Researcher: The target is an H-type lectin domain-containing protein from an unclassified Epibacterium, possibly just one domain of it: MRTTRLRNPRTSIVQGDVEVFSEFDSGGTMWTGEGERERRLHLRFDEAFAAPPAIHLTASLMDMDHAAAYRAELVAEEISAEGFDVVFRTWSDSRVARVRAAWMAIGDMPFEDDWDVE

The starting antibody Fv is: VH: EVKLVESGGGLVKPGGSLKLSCAASGFTFSKYFMSWVRQSPEKRLEWVAEVNPKGNRKYYPDTVTGRFTISRDNAKNILYLEMSSLRSEDTAMYYCTRDNGLDVPSGGFAYWGQGTLVTVSA VL: DILLTQSPASLSASVGETVTITCRASENKSDNIAWYQQKQGKSPQLLVYNADLLAEGVPSRFSGSGSDTQFSLKINTLQPEDFGTYYCQHYYKNPWTFGGGTKLEIK

Predicted structure:
């Protein structure tokens, strides 16, 4: 996890990359199955935001069978000040070997100088 | 090389107190969530405490809440577990573990110490 | 609290066999599931994380699978060093919990 503090001392950008699944070698249902399929990972922030942050999520790796249609939905769910879920969905006859997601969270965090009370 | 070394276990009577330590090396200690996991004589594993990298968020199961306190010293790379009001069911091997946040490839408890034994007996 | 039920509680198998151990969660939508191996007298060792990803150095004969509330650890072509106790664990929401373990013994 990497945190970039902006000139506004309360606003932070937190970013990382996660492997959502890898099912080619295991023969998992993302690779071998069909129909509605979902993989979900909960990710925790090292430091909590003051309120639920904005999340931007993108695939950094999408390894899919070229012989089937490319059907992929990658979304953030259950967004809280402490973390969120990375959710990948596919359906029909799509075959997905592995997915890695890059994520970015933007929001206010307690600034370390916030304890500056008199 | 990641290394976790527990100490401070021993024999204690019910109602007593004990403080465990875990010396960490081979990684940037202040970047990681740390936990204590215990294993009973019946070989059941139970997570008993977690602390975030900064040390300001602490989590416990109901079985130990109010009796155990996790803390960390990021300057010395030491994780602590203060145990009070000890009961016979707290008898276990206590492991220091590095648990992982969002972007560490090996989620779960990738690194465990060798453990320190706590025996609570009359 | 999320309760994990492992089955079987114990299993006897011969070298070269393939075995499957299961872990059912009382409630869960996430793939924040790990599997551990513990050999006699040793600390647990991570085998699988996030349901299906192998930890570094783990032989490819191990594989994890599953989603939602049903997860499995499969061990292909058992080797002598694979006998021991296996635990599943979730780390989606606190409190984190472990399964009761599956003892894998040589037949």

Where does it sit?

Modeller: The light chain covers the target's Glu19 to Glu23 and its Arg39 to His42 strand. The heavy chain meets Arg44 and the acidic loop at Asp46 and Glu47. Numbering is sequential along each chain; antibody residues are marked heavy or light, and unmarked ones are the target's. All structures and binding outcomes here are computed, not measured in a lab.

Researcher: The first round pairs heavy Asp99Gln with light Tyr92Ala. The aspartate grazes Arg44; the tyrosine rests against His42 and hydrogen-bonds to Asp85. Would you expect this to destabilise the complex?

Modeller: Yes, severely, by prediction. No reliable pose emerges, so contacts cannot explain it. Losing either the charge or the ring could be responsible. The starting design remains the current lead.

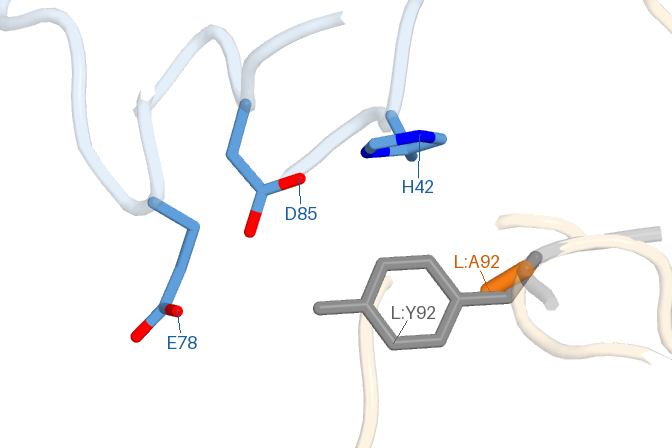
Light Tyr92Ala, overlaid on the earlier pose near His42, Glu78 and Asp85, with the old side chain gray, the new orange and target residues blue. These views use one predicted model apiece and draw its polar contacts as dashes; some don't hold up in repeat predictions, and the text doesn't count them.

Researcher: Take heavy Phe33Ser and Arg57Trp. The phenylalanine lies against Arg44 and Asp46; the arginine brushes Ala48. Would the antibody bind any differently?

Modeller: Yes, it is predicted to bind more weakly, so both are dropped. The tryptophan reaches Glu47 and Ala48, but the serine only skims Asp46, and light Tyr92 loses its bond to Asp85. The missing ring may be the main cost.

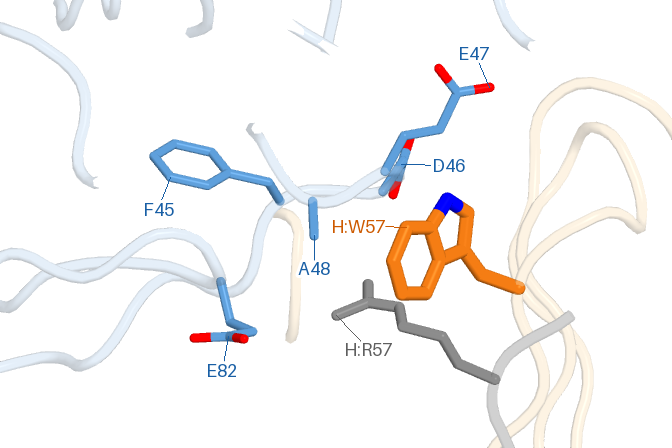
Heavy Arg57Trp beside the target's Asp46, Glu47 and Ala48.

Researcher: Light Asp52 touches Phe21, bonds to the Ser22 backbone and sits near Glu23. What is the expected outcome of light Asp52Asn?

Modeller: Probably improved binding, making this the current lead. Asparagine keeps both contacts and hydrogen-bonds to Glu23. A neutral amide of the same size likely relieves the repulsion between two carboxylates.

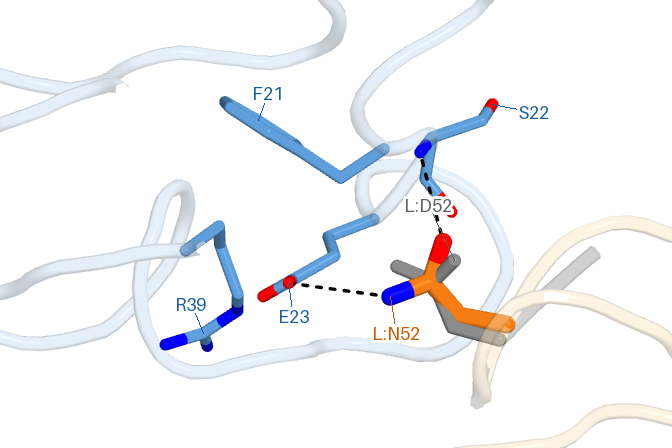
Light Asp52Asn with the target's Phe21, Ser22 and Glu23.

Researcher: Now heavy Phe33Trp, at the ring over Arg44 and Asp46, with heavy Val104Gly, where the valine has no steady contact. Would these destabilise the complex?

Modeller: No, it is likely stabilised, and both join the current lead. Tryptophan keeps the packing and hydrogen-bonds to Asp46, plausibly through the ring NH that phenylalanine lacks. Heavy Arg57 gains a bond to the Phe45 backbone. The glycine only grazes Trp103, though its share cannot be separated.

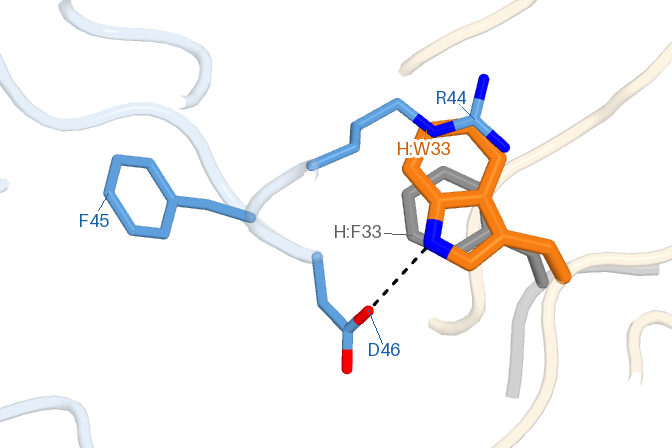
Heavy Phe33Trp next to the target's Arg44, Phe45 and Asp46.

Researcher: Heavy Trp33Ser replaces that tryptophan, while heavy Asp99Trp replaces an aspartate now salt-bridged to Arg44. Would binding differ?

Modeller: Yes, the prediction is weaker binding, and neither stays. Serine hardly reaches Asp46, and the new tryptophan finds no lasting contact. Arg44 loses both a covering ring and a countercharge, which probably explains it.

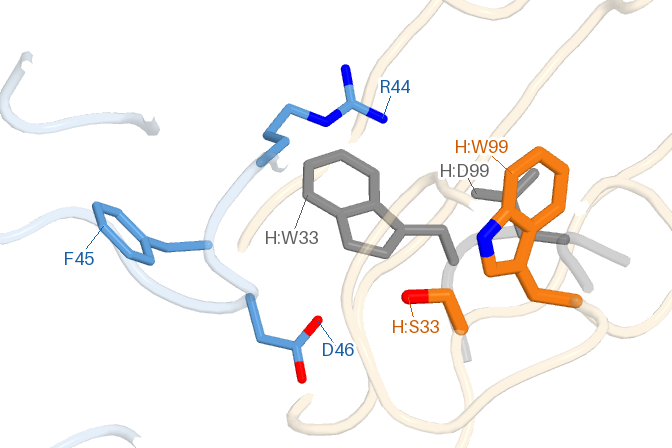
Heavy Trp33Ser and Asp99Trp around the target's Arg44 and Asp46.

Researcher: Light Asn32 contacts Leu41 and His42, bonding to the latter's backbone. Light Leu53 spans Glu19, Phe21 and Ser22. What do you expect from light Asn32Asp with Leu53Val?

Modeller: Probably diminished binding, so the current lead stands. Aspartate preserves the asparagine's contacts, but valine retains only Glu19. The shorter side chain seems the likelier culprit, although the added charge could matter.

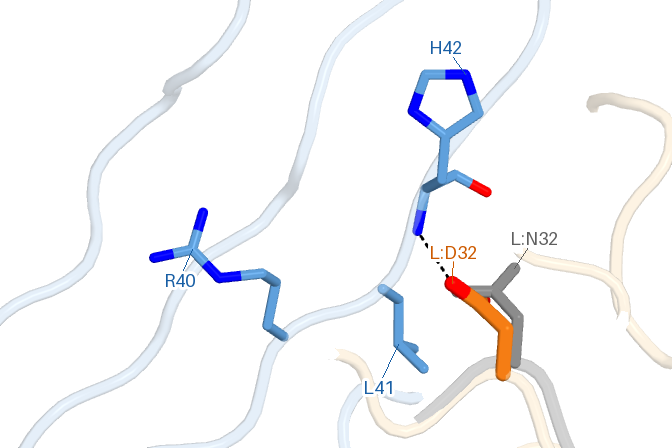
Light Asn32Asp along the target's Arg40, Leu41 and His42.

Researcher: Would heavy Trp33Gln and light Leu53Asp destabilise the complex? They replace the ring over Arg44 and Asp46 and the leucine against Phe21.

Modeller: Yes, a large destabilisation is predicted, and both are discarded. Glutamine hydrogen-bonds to Arg44 and Asp46 but lacks the ring's packing. Aspartate brings negative charge near Glu19, and light Asn52 loses Phe21 and Ser22. Repulsion probably compounds the lost packing.

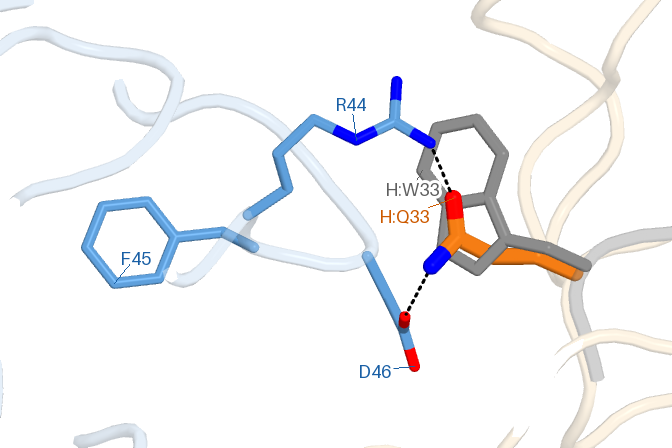
Heavy Trp33Gln facing the target's Arg44 and Asp46.

Researcher: Consider heavy Lys54Tyr and light Asn52Tyr. The lysine salt-bridges Glu47; the asparagine contacts Phe21 and the Ser22 backbone. Any difference in binding?

Modeller: Yes, it is modelled as weaker, so neither is kept. Heavy Tyr54 lies against Asp46 and Glu47 without a salt bridge. Light Tyr52 bonds to the Val20 and Phe21 backbone instead, and light Leu53 loses Ser22. The rings apparently fail to repay what they displace.

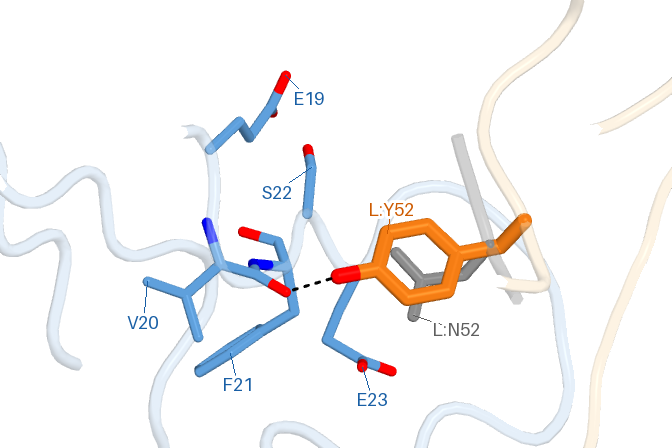
Light Asn52Tyr near the target's Val20, Phe21 and Ser22.

Researcher: Heavy Asn52 bonds to the Asp46 backbone, and heavy Arg57 to that of Phe45 and Asp46. What is expected of heavy Asn52Arg with Arg57Leu?

Modeller: Probably unchanged binding, leaving the current lead in place. The leucine makes no steady contact, but the new arginine takes over both backbone partners. The pose shifts, bringing heavy Leu102 against Arg44, Phe45 and Trp103. These gains may offset the loss.

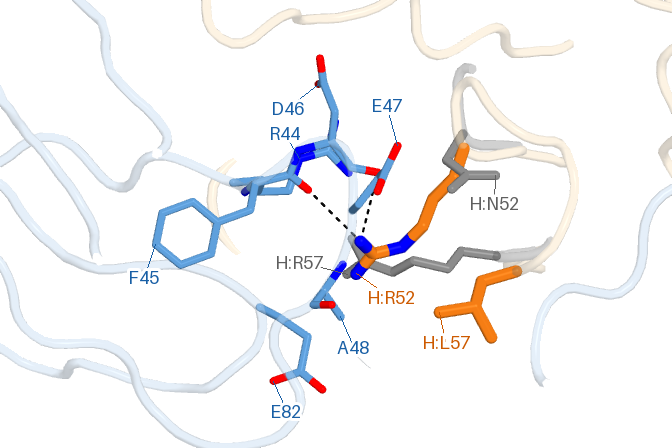
Heavy Asn52Arg and Arg57Leu by the target's Phe45 and Asp46.

Researcher: Would light Asn32Ala alone, at the amide touching Leu41 and His42, destabilise the complex?

Modeller: Yes, that is likely, and it is set aside. Alanine merely brushes Arg40 and Leu41 and cannot bond to the His42 backbone. New contacts elsewhere do not compensate, suggesting the asparagine itself matters.

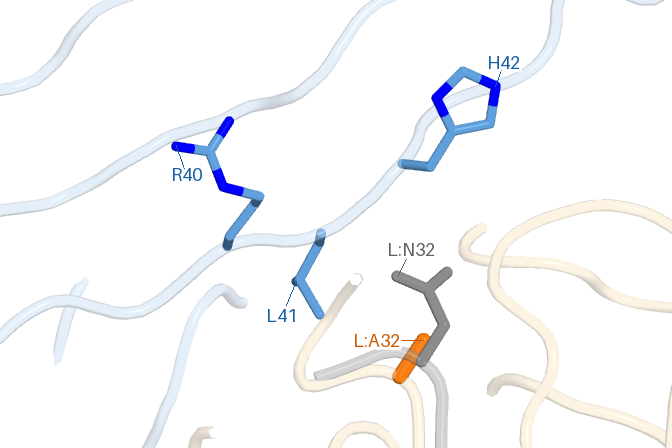
Light Asn32Ala opposite the target's Arg40, Leu41 and His42.

Researcher: Next come light Asp31Glu and Asn32Phe. The aspartate bonds to the Arg40 backbone, partly through its own backbone, and the asparagine to that of His42. Would binding differ?

Modeller: Yes, it is predicted to be much weaker, so both go. Glutamate only contacts Arg39, and phenylalanine only Leu41. Those backbone bonds vanish, and light Asn52 loses Phe21. Larger side chains probably spoil the close fit along this strand.

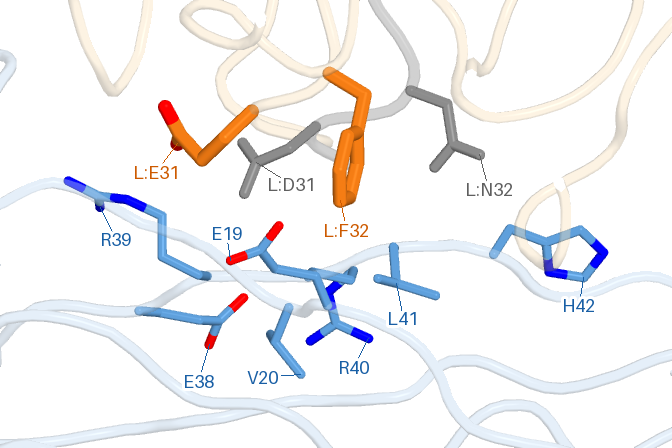
Light Asp31Glu and Asn32Phe along the target's Arg39 to His42.

Researcher: Light Ser30 rests against Arg40, and light Pro95 has no steady contact. What is the expected outcome of light Ser30Ala with Pro95Leu?

Modeller: Probably improved binding; this becomes the current lead. Alanine still meets Arg40, and leucine stays off the target. Light Asp31, Ser67 and Lys93 gain packing with Arg40, Arg39 and His42 respectively, while heavy Lys54 loses its salt bridge and light Trp96 loses Arg44. The loops may settle differently, but the contacts give no clear cause.

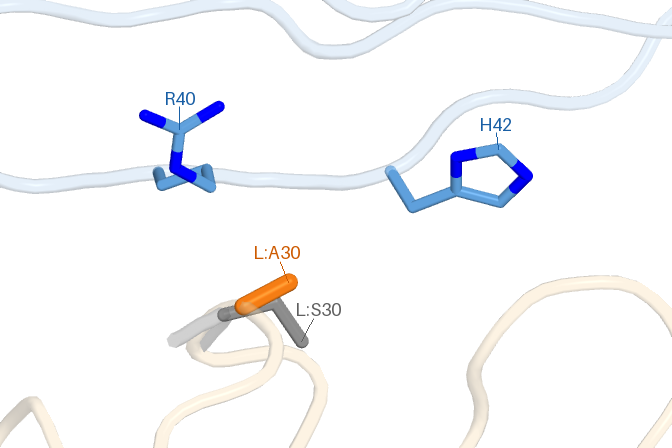
Light Ser30Ala near the target's Arg40 and His42.

Researcher: Would light Ala30Glu and Leu53Asn destabilise the complex? The alanine touches Arg40; the leucine covers Glu19, Phe21 and Ser22.

Modeller: Yes, heavily, in the prediction, and neither survives. Glutamate takes the Leu41 contact and His42 backbone bond, which light Asn32 loses. The new asparagine only bonds to Glu19. Disturbed strand contacts and lost hydrophobic cover probably both contribute.

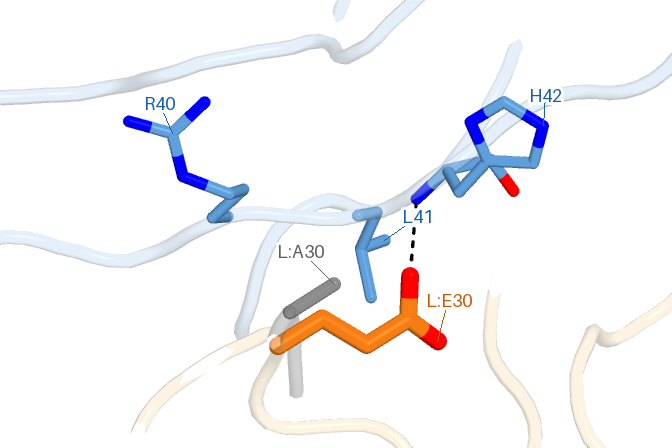
Light Ala30Glu beside the target's Arg40, Leu41 and His42.

Researcher: Heavy Trp33Phe and light Asn52Asp restore starting residues. The tryptophan bonds to Asp46; the asparagine touches Phe21, Ser22 and Glu23. Would binding differ?

Modeller: Yes, weaker binding is expected, so the current lead holds. Phenylalanine still packs but lacks the hydrogen bond, and heavy Asn52 and Arg57 lose their bonds to the target's backbone. Aspartate again puts negative charge beside Glu23, consistent with repulsion there.

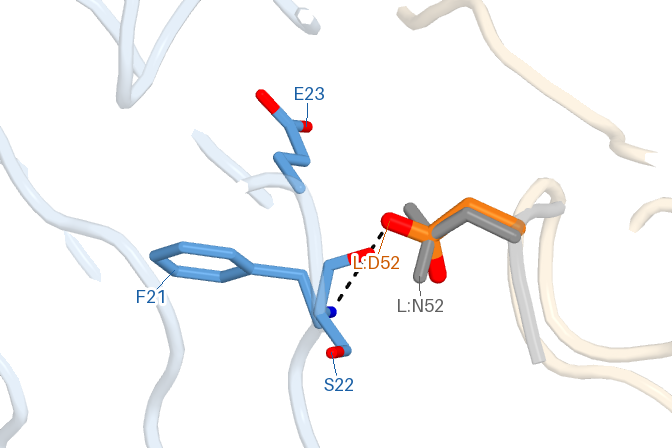
Light Asn52Asp with the target's Phe21, Ser22 and Glu23.

Researcher: Heavy Arg57 bonds to the Phe45 and Asp46 backbone, and heavy Leu102 touches Leu43. What do you expect from heavy Arg57Tyr with Leu102Gln?

Modeller: Probably unchanged binding, so neither is adopted. Tyrosine lies against Glu47 and Ala48, bonding to the latter's backbone, while glutamine has no stable contact. Heavy Lys54 regains its Glu47 salt bridge. Gains and losses seem to cancel.

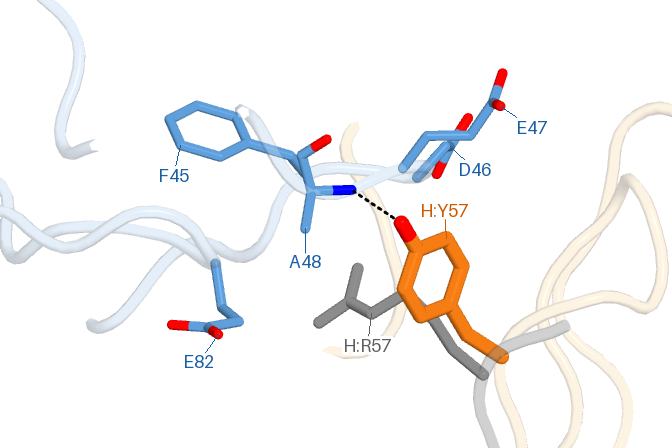
Heavy Arg57Tyr near the target's Phe45, Asp46, Glu47 and Ala48.

Researcher: Which design is best overall?

Modeller: The one with heavy Phe33Trp and Val104Gly and light Ser30Ala, Asp52Asn and Pro95Leu. It is predicted to bind far better than the start, with a confidently modelled interface: VH: EVKLVESGGGLVKPGGSLKLSCAASGFTFSKYWMSWVRQSPEKRLEWVAEVNPKGNRKYYPDTVTGRFTISRDNAKNILYLEMSSLRSEDTAMYYCTRDNGLDGPSGGFAYWGQGTLVTVSA VL: DILLTQSPASLSASVGETVTITCRASENKADNIAWYQQKQGKSPQLLVYNANLLAEGVPSRFSGSGSDTQFSLKINTLQPEDFGTYYCQHYYKNLWTFGGGTKLEIK

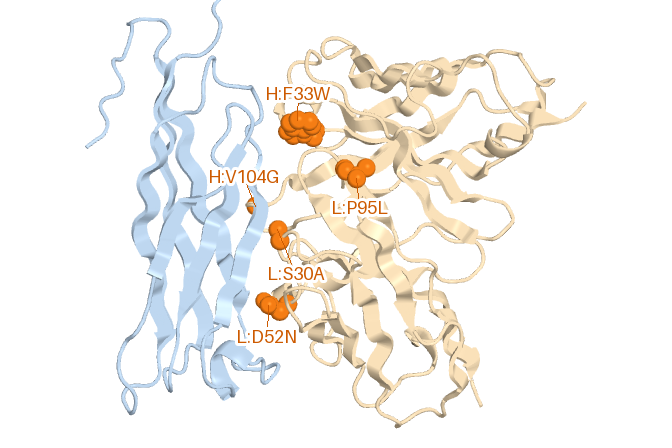
The whole final complex, target pale blue and antibody pale orange, with side chains that differ from the start as orange spheres.

Researcher: What does this target want from a binder?

Modeller: Around Arg44 and Asp46, the predictions favor a large ring that donates a hydrogen bond, heavy Trp33, with heavy Glu50 and Asp99 supplying countercharges to Arg44. Along Arg40 to His42, they favor a small residue at light 30, and short polar ones, light Asp31 and Asn32, bonding to the target's backbone, with light Tyr92 against His42. Near Phe21, they favor neutral light Asn52 and hydrophobic light Leu53. Heavy 57 appears more tolerant, when other contacts compensate.

Since most changes come in pairs, individual credit is tentative. Still, the predictions argue against acidic side chains facing Glu19 or Glu23, larger ones at light 30 to 32, and giving up the heavy 33 ring, the light 32 amide or the light 53 leucine.